A binder for the transcriptional coactivator p15 (PC4) C-terminal domain-containing protein of Posidoniimonas corsicana faces a mixed surface. Hydrophobic side chains lie among arginines, lysines and glycines, so one small protein must accommodate both oily and charged groups.

The target sequence was MTNSTTKNAPVDRVRLGRISAAIWKQTAGDGKTFYNFTIERSYKDEAGNYQSAASFSLGDALVVAKLANLVDTRIRKLMDAEYAASRSDEEYGDAE

The starting design, an 80-residue minibinder, was MSAEELARILRELLDKRDFKEMFRVVDSLDYYDLPKRYIKSIIFQIKQDDDDSEKFLEEYKKYLTEFVFEAREMNDALNN

A model of the two together, with the target as the first chain:
């Protein structure tokens, strides 16, 4: 959700109302990439500013479950695309 | 009624923003409680959101349809 020139922004986001999941691509110490995700809800604080929270009410639970399902699908799609790209590079003899 | 027919009905009611009728239709289903709560959960999220853009509406129709079909599968599984 950053609007600056930050180096790390989510690669994808899924929103169902005020509850959203963000997918992040990370680089491990060995240079390999991996994905993780966060689920948050937005709300307005007493000053009228939008904030995030990682706690949910009972009424949110099944939407959170759906978001987790959608995240699994989207991350797997990203991983499949990376595998296909890796295979293409290997076929041409280039290093990944 | 079929999941496809239910989804069509709910999408039409969503076009009218008739959330009260959407809840009534779901409550009237001969379904177990969990599948009904599942469909109602997405209806609640749509109702709480103030965004009325066409992009928002299309996304929510897609998710509403997904929730309806998944709820039918849940209900069928509970019958076994």
């Amino acid at each position: 959700m950053t609007n600056s020139t930050t180096k790390n922004a989510p690669v994808d986001r899924v929103r169902l109302g005020r509850i959203s999941a963000a997918i992040w691509k990370q680089t491990a110490g060995d240079g390999k990439t991996f994905y993780n995700f966060t689920i948050e809800r937005s709300y307005k604080d007493e000053a009228g500013n939008y904030q995030s929270a990682a706690s949910f009410s009972l009424g949110d639970a099944l939407v959170v479950a759906k978001l987790a399902n959608l995240v699994d699908t989207r991350i797997r799609k990203l991983m499949d695309a990376e595998y296909a790209a890796s295979r293409s590079d290997e076929e041409y003899g280039d290093a990944e | 009624m079929s999941a496809e027919e239910l989804a069509r009905i709910l999408r039409e009611l969503l076009d009218k923003r008739d959330f009260k009728e959407m809840f009534r239709v779901v409550d009237s289903l001969d379904y177990y409680d969990l599948p009904k709560r599942y469909i109602k959960s997405i209806i609640f999220q749509i109702k709480q959101d103030d965004d009325d853009s066409e992009k928002f509406l299309e996304e929510y129709k897609k998710y509403l349809t997904e929730f309806v079909f998944e709820a039918r599968e849940m209900n069928d599984a509970l019958n076994n």

All structures and outcomes here were computed, and none was measured.

## Mutant 1: Y60→F and E70→D

With Y60→F and E70→D in the binder, predicted binding went down relative to the starting design. Binder Y60 had rested against target G17, and binder E70 had formed a salt bridge with target K66. The mutant could not be placed reliably. Either the missing hydroxyl or the shorter acid may have been responsible.

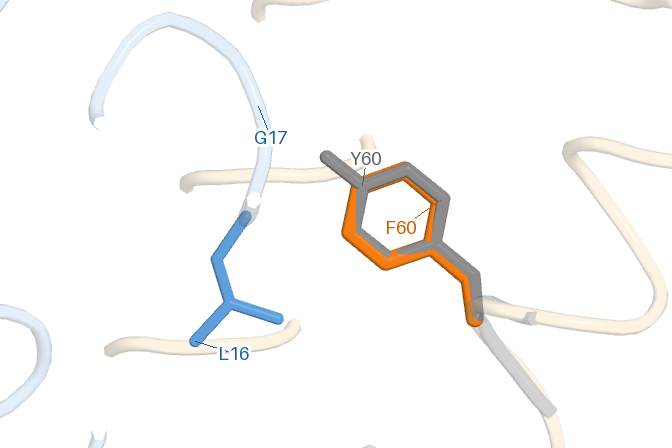
Y60→F is overlaid on the earlier pose near target L16 and G17, with the old side chain gray, the new one orange and target residues blue. The close-ups each come from a single predicted structure, whose polar contacts are dashed; the text counts only contacts that most of the models share.

## Mutant 2: S41→I

The prediction for S41→I was a large loss. Binder S41 had only grazed target G59, L62 and V63, and isoleucine left the binding pose uncertain. Despite the hydrophobic neighbors, there may have been too little room for a branched side chain.

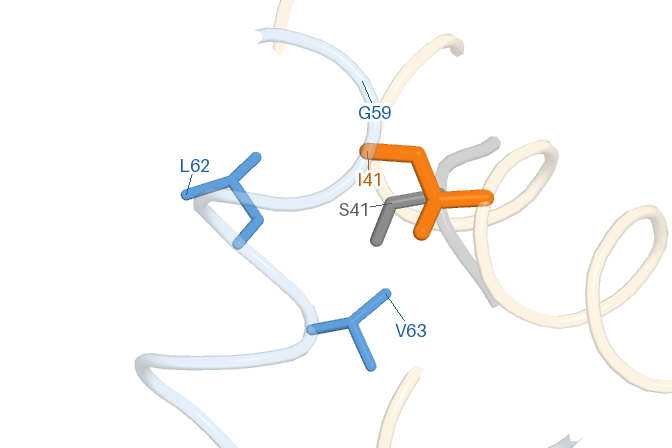
S41→I is shown beside target G59, L62 and V63.

## Mutant 3: Q45→S and Y63→N

Carrying Q45→S and Y63→N, the binder formed a stronger predicted interaction than the starting design. Binder Q45 had hydrogen-bonded to the backbone of target R18 and touched I19 and V63, whereas serine bonded to the backbones of L16 and R18. Binder Y63 had lain against target L16 and L70, whereas asparagine kept L16 and bonded to the backbones of R15 and G17.

Elsewhere, binder F44 met target G59 and binder F67 met target V63, while binder E66 lost its salt bridge to target K66. Smaller polar residues plausibly fitted the exposed backbone better, though neither edit could be credited alone. This mutant became the running best.

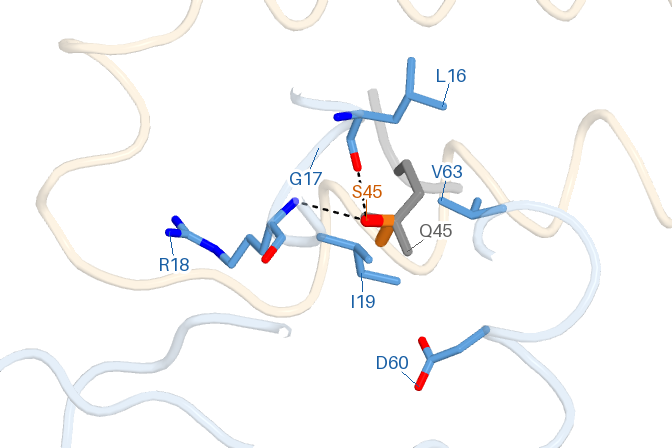
Q45→S is shown among target L16, G17, R18, I19, D60 and V63.

## Mutant 4: F67→Y

With F67→Y, predicted binding fell sharply. Binder F67 had nestled against target L16, V63 and K66, and tyrosine gave no dependable pose. The added hydroxyl probably fitted poorly in this largely nonpolar patch.

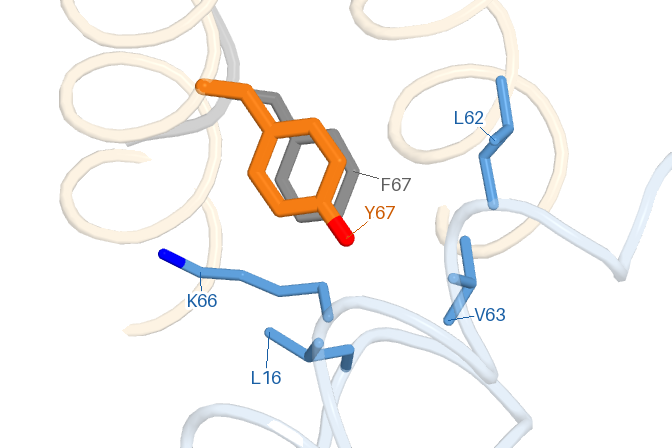
F67→Y is shown against target L16, L62, V63 and K66.

## Mutant 5: S45→K

The computed verdict on S45→K was a large loss. Binder S45 had bonded to the backbones of target L16 and R18, while the lysine mutant had no clear placement. A long, positive side chain seemed ill suited to a close approach beside an arginine.

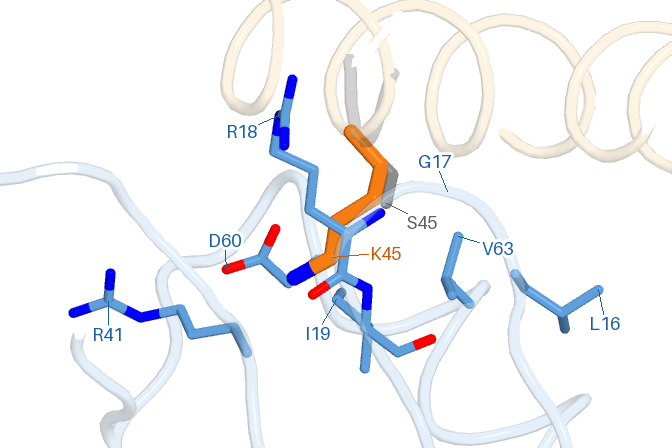
S45→K is overlaid on the earlier pose near target L16, G17, R18, I19, R41, D60 and V63.

## Mutant 6: D50→N

Carrying D50→N, the binder roughly matched the running best in predicted strength. Binder loop residue D50 had brushed target R18 and K44, and asparagine brushed only R18. Binder N63 also lost its bond to the backbone of target R15. The charge apparently mattered little at this stage, and the edit was not kept.

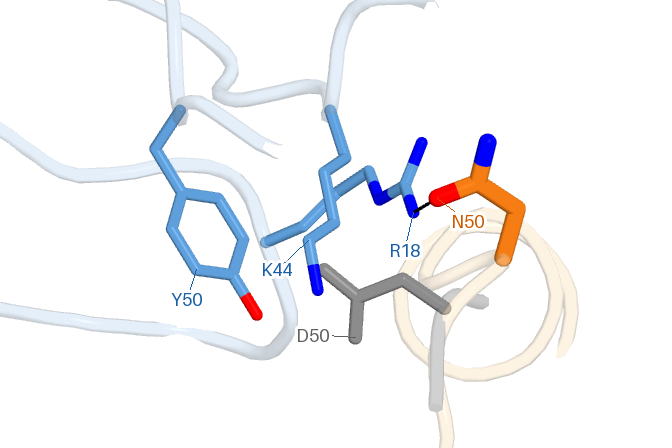
D50→N is shown near target R18, K44 and Y50.

## Mutant 7: D50→E and F67→Y

With D50→E and F67→Y together, predicted binding dropped steeply. No reliable pose replaced the light contacts of binder D50 or the hydrophobic ones of binder F67. Since F67→Y had been very damaging alone, little could be learned about the longer acid.

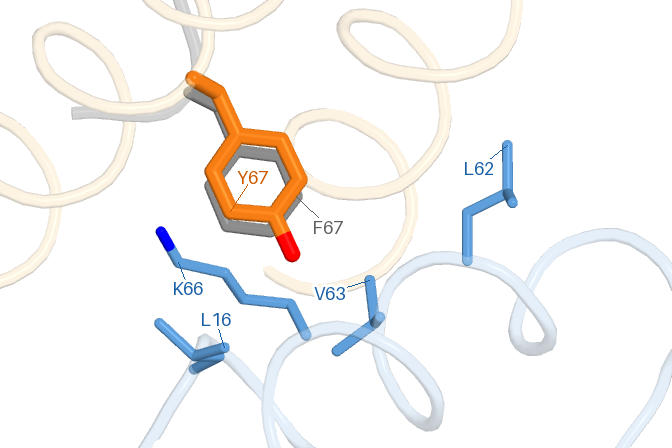
F67→Y is shown beside target L16, L62, V63 and K66.

## Mutant 8: E70→K

The prediction for E70→K was a large loss. Binder E70 had paired with target K66, and the mutant could not be positioned with confidence. Reversing the charge presumably turned attraction into repulsion.

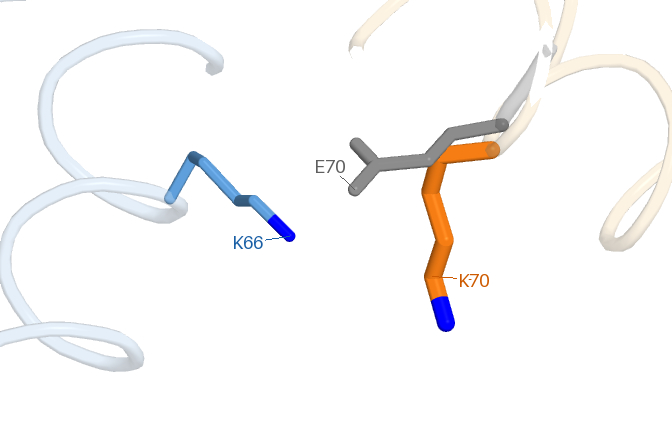
E70→K is shown beside target K66.

## Mutant 9: S45→Y

Carrying S45→Y, the binder formed a far weaker predicted interaction than the running best. Serine's bonds to the backbones of target L16 and R18 gave way to an uncertain pose. Neutral tyrosine fared as poorly as lysine had, suggesting that bulk was a shared problem.

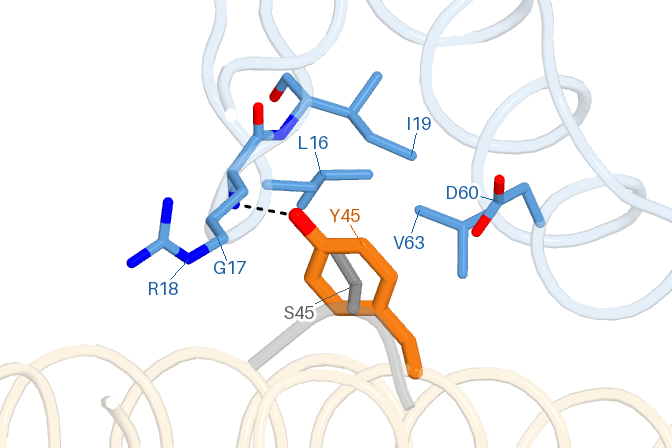
S45→Y is shown among target L16, G17, R18, I19, D60 and V63.

## Mutant 10: F67→Q

With F67→Q, predicted binding went down. Glutamine hydrogen-bonded to target K66 but gave up the ring's packing against L16, V63 and K66. Binder Q48 also lost a backbone hydrogen bond with target R18. The new polar contact apparently did not repay the lost hydrophobic burial.

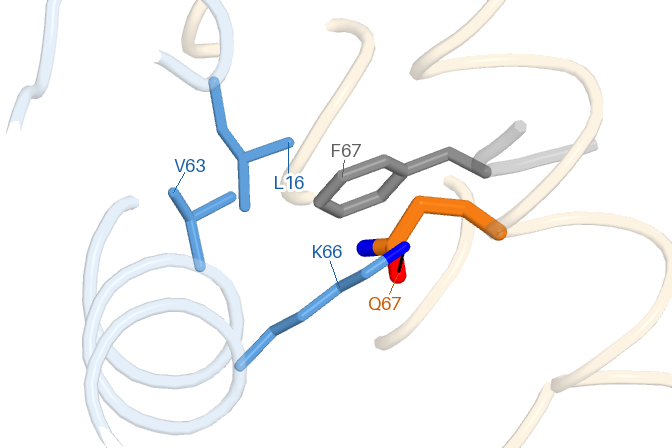
F67→Q is shown against target L16, V63 and K66.

## Mutant 11: S45→Y and Y60→T

The computed result of S45→Y with Y60→T was a large loss. Binder S45 had gripped the target backbone and binder Y60 had covered target G17, but the mutant had no trustworthy pose. Tyrosine at 45 was enough to explain this, leaving the effect of threonine unknown.

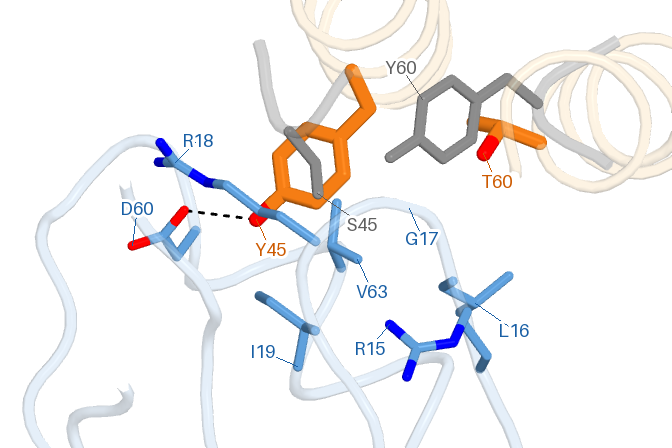
S45→Y and Y60→T are shown near target R15, L16, G17, R18, I19, D60 and V63.

## Mutant 12: F67→I

Carrying F67→I, the binder was predicted to bind about as well as the running best. Isoleucine retained target K66 but not L16 or V63. Binder I42 and S45 now touched target V63, and binder D49 touched target G17. Binder F44 lost target G59, and binder Q48 lost its backbone bond with target R18. The shifted packing may have compensated for the smaller hydrophobic residue, but the edit was not kept.

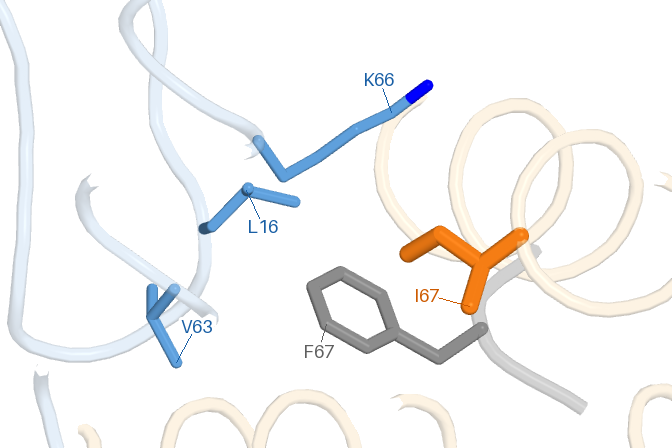
F67→I is shown against target L16, V63 and K66.

## Mutant 13: R37→K

With R37→K, predicted binding fell sharply. Binder R37 had only skimmed target L62, yet lysine left the pose unresolved. The charge was unchanged, and the contacts did not explain the loss.

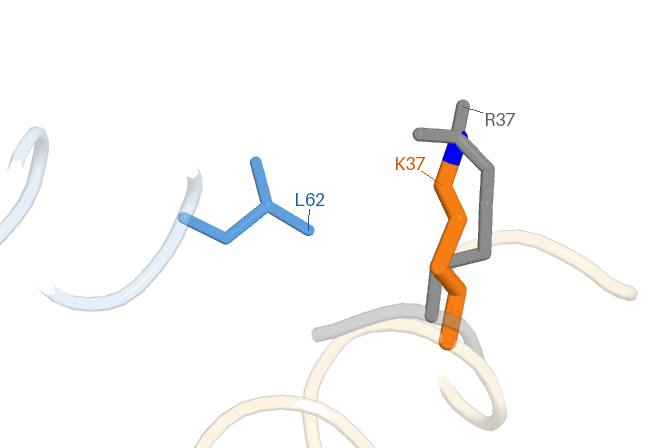
R37→K is shown near target L62.

## Mutant 14: F56→R

The prediction for F56→R was a gain. Binder F56 had lain against target R15, and arginine kept that contact despite bringing like charges together. Binder D49 gained contact with target G17, and binder D50 bonded to the backbone of target K44. Binder Q48 lost its backbone bond with target R18, and binder Y60 left target G17.

Arginines can stack, and nearby binder acids may have offset the repulsion, but the cause of the gain remained uncertain. This mutant became the running best.

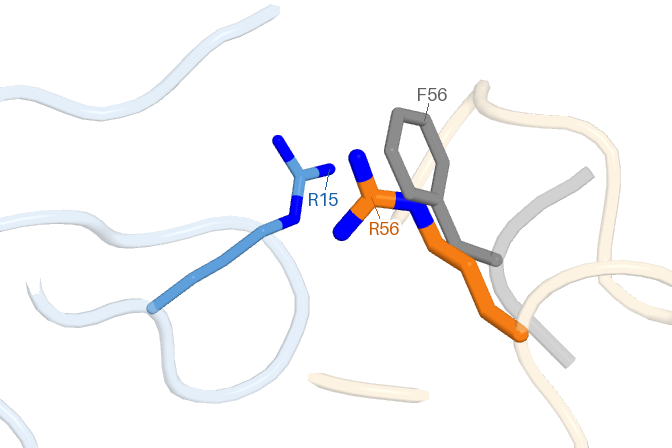
F56→R is shown beside target R15.

## Mutant 15: F67→W

Carrying F67→W, the binder formed a far weaker predicted interaction than the running best. Phenylalanine had fitted against target L16, V63 and K66, but tryptophan yielded no credible placement. Together with the tyrosine result, this suggested little room for anything larger than phenylalanine.

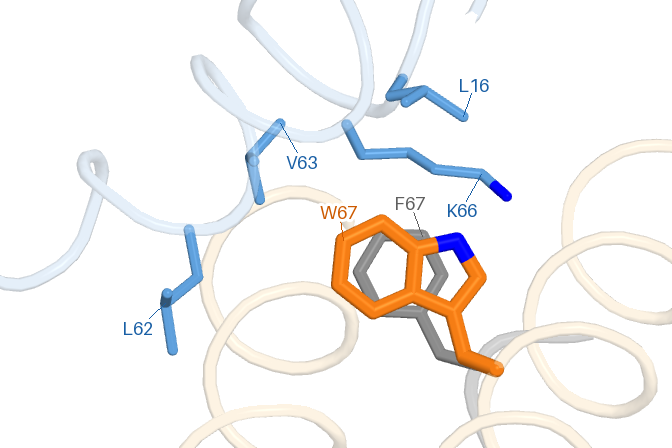
F67→W is shown against target L16, L62, V63 and K66.

## Mutant 16: Q48→E

With Q48→E, predicted binding went up. Binder residue 48 lay against target R18 both before and after. A negative charge of similar shape plausibly complemented the arginine, although no new salt bridge appeared. This mutant became the running best.

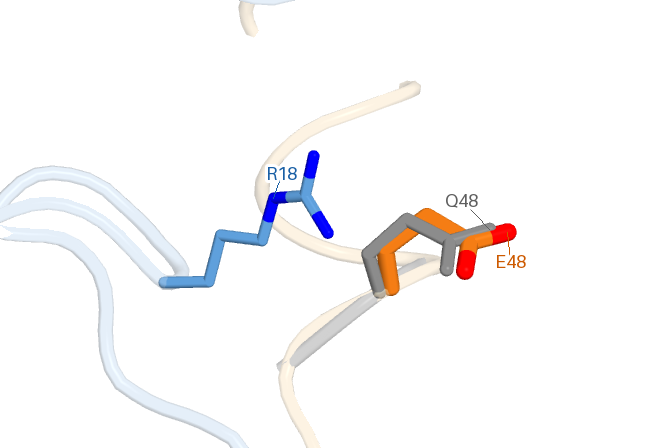
Q48→E is shown beside target R18.

## Mutant 17: F44→Y and E70→K

The computed verdict on F44→Y with E70→K was a large loss. Binder Y44 kept phenylalanine's contacts with target S57, G59 and D60 and added a hydrogen bond to S57. Binder K70 lost the salt bridge to target K66 and found no stable partner.

Binder Y60 and N63 gained contacts with target G17, while binder S45 lost its main-chain bond with target R18. Given its earlier effect alone, E70→K was the likelier cause, and tyrosine could not be judged separately.

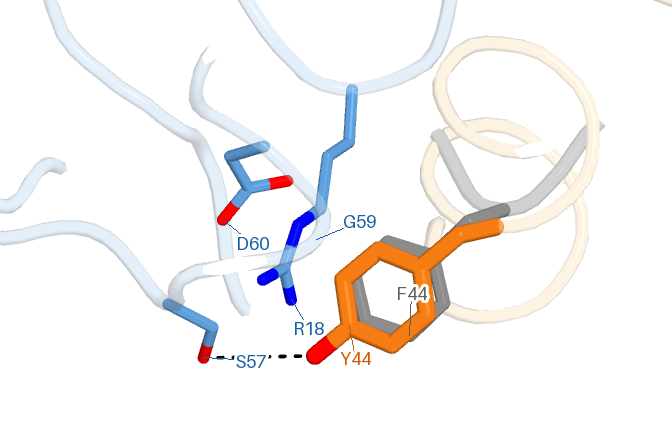
F44→Y is shown near target R18, S57, G59 and D60.

## Mutant 18: D51→V

Carrying D51→V, the binder formed a far weaker predicted interaction than the running best. Binder D51 had formed a salt bridge with target R15 and rested against target Y50, which valine merely grazed. Binder D49 also lost its salt bridge to target R15, and binder D50 its bond to the backbone of target K44. The aspartate probably helped hold the whole acidic loop in place.

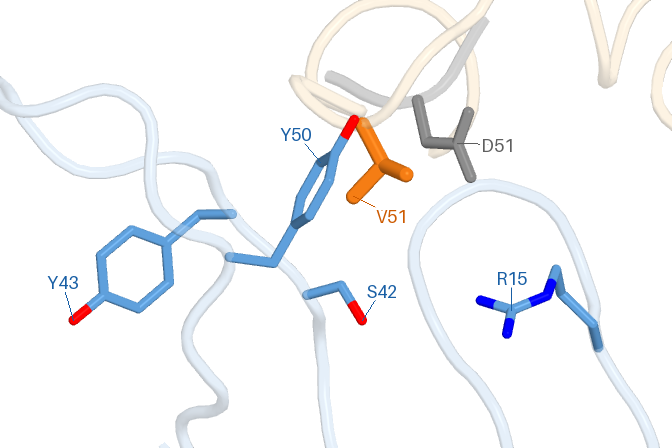
D51→V is shown near target R15, S42, Y43 and Y50.

## The final design

The best design overall was mutant 16, which carried Q45→S, Y63→N, F56→R and Q48→E. Its predicted binding was far better than that of the start, and its interface was modelled with confidence.

Its sequence was MSAEELARILRELLDKRDFKEMFRVVDSLDYYDLPKRYIKSIIFSIKEDDDDSEKRLEEYKKNLTEFVFEAREMNDALNN

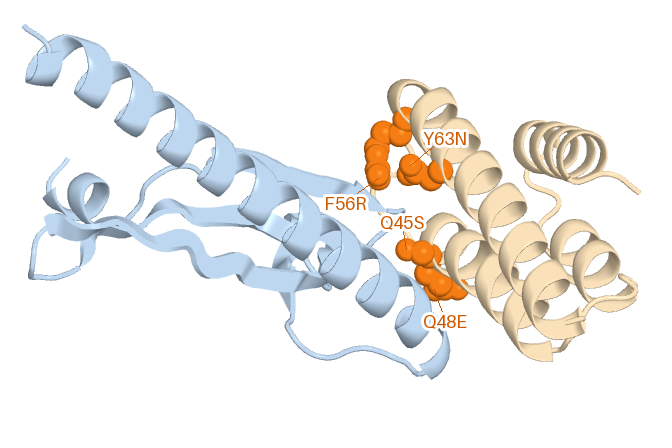
The final complex is shown with the target pale blue, the binder pale orange and the side chains that differ from the start as orange spheres.

## What the target wants

The predictions favored acids facing the target's basic residues: binder E48 beside R18, D49 and D51 paired with R15, and E70 paired with K66. Binder R56 was the favored exception, lying against target R15 and bonding to the backbone of G17. Small, polar binder S45 suited the backbone of target L16 and R18. It arrived together with binder N63, which finally retained only its contact with target L16.

Hydrophobic residues carried the rest, with binder Y38 on target L62, I42 on L16, F44 across S57, G59 and D60, and F67 against L16, V63 and K66. Binder position 67 tolerated isoleucine, but neither polar glutamine nor larger rings. The predictions also argued against isoleucine at binder position 41, lysine or tyrosine at 45, lysine at 37 or 70, and valine in place of the acid at 51.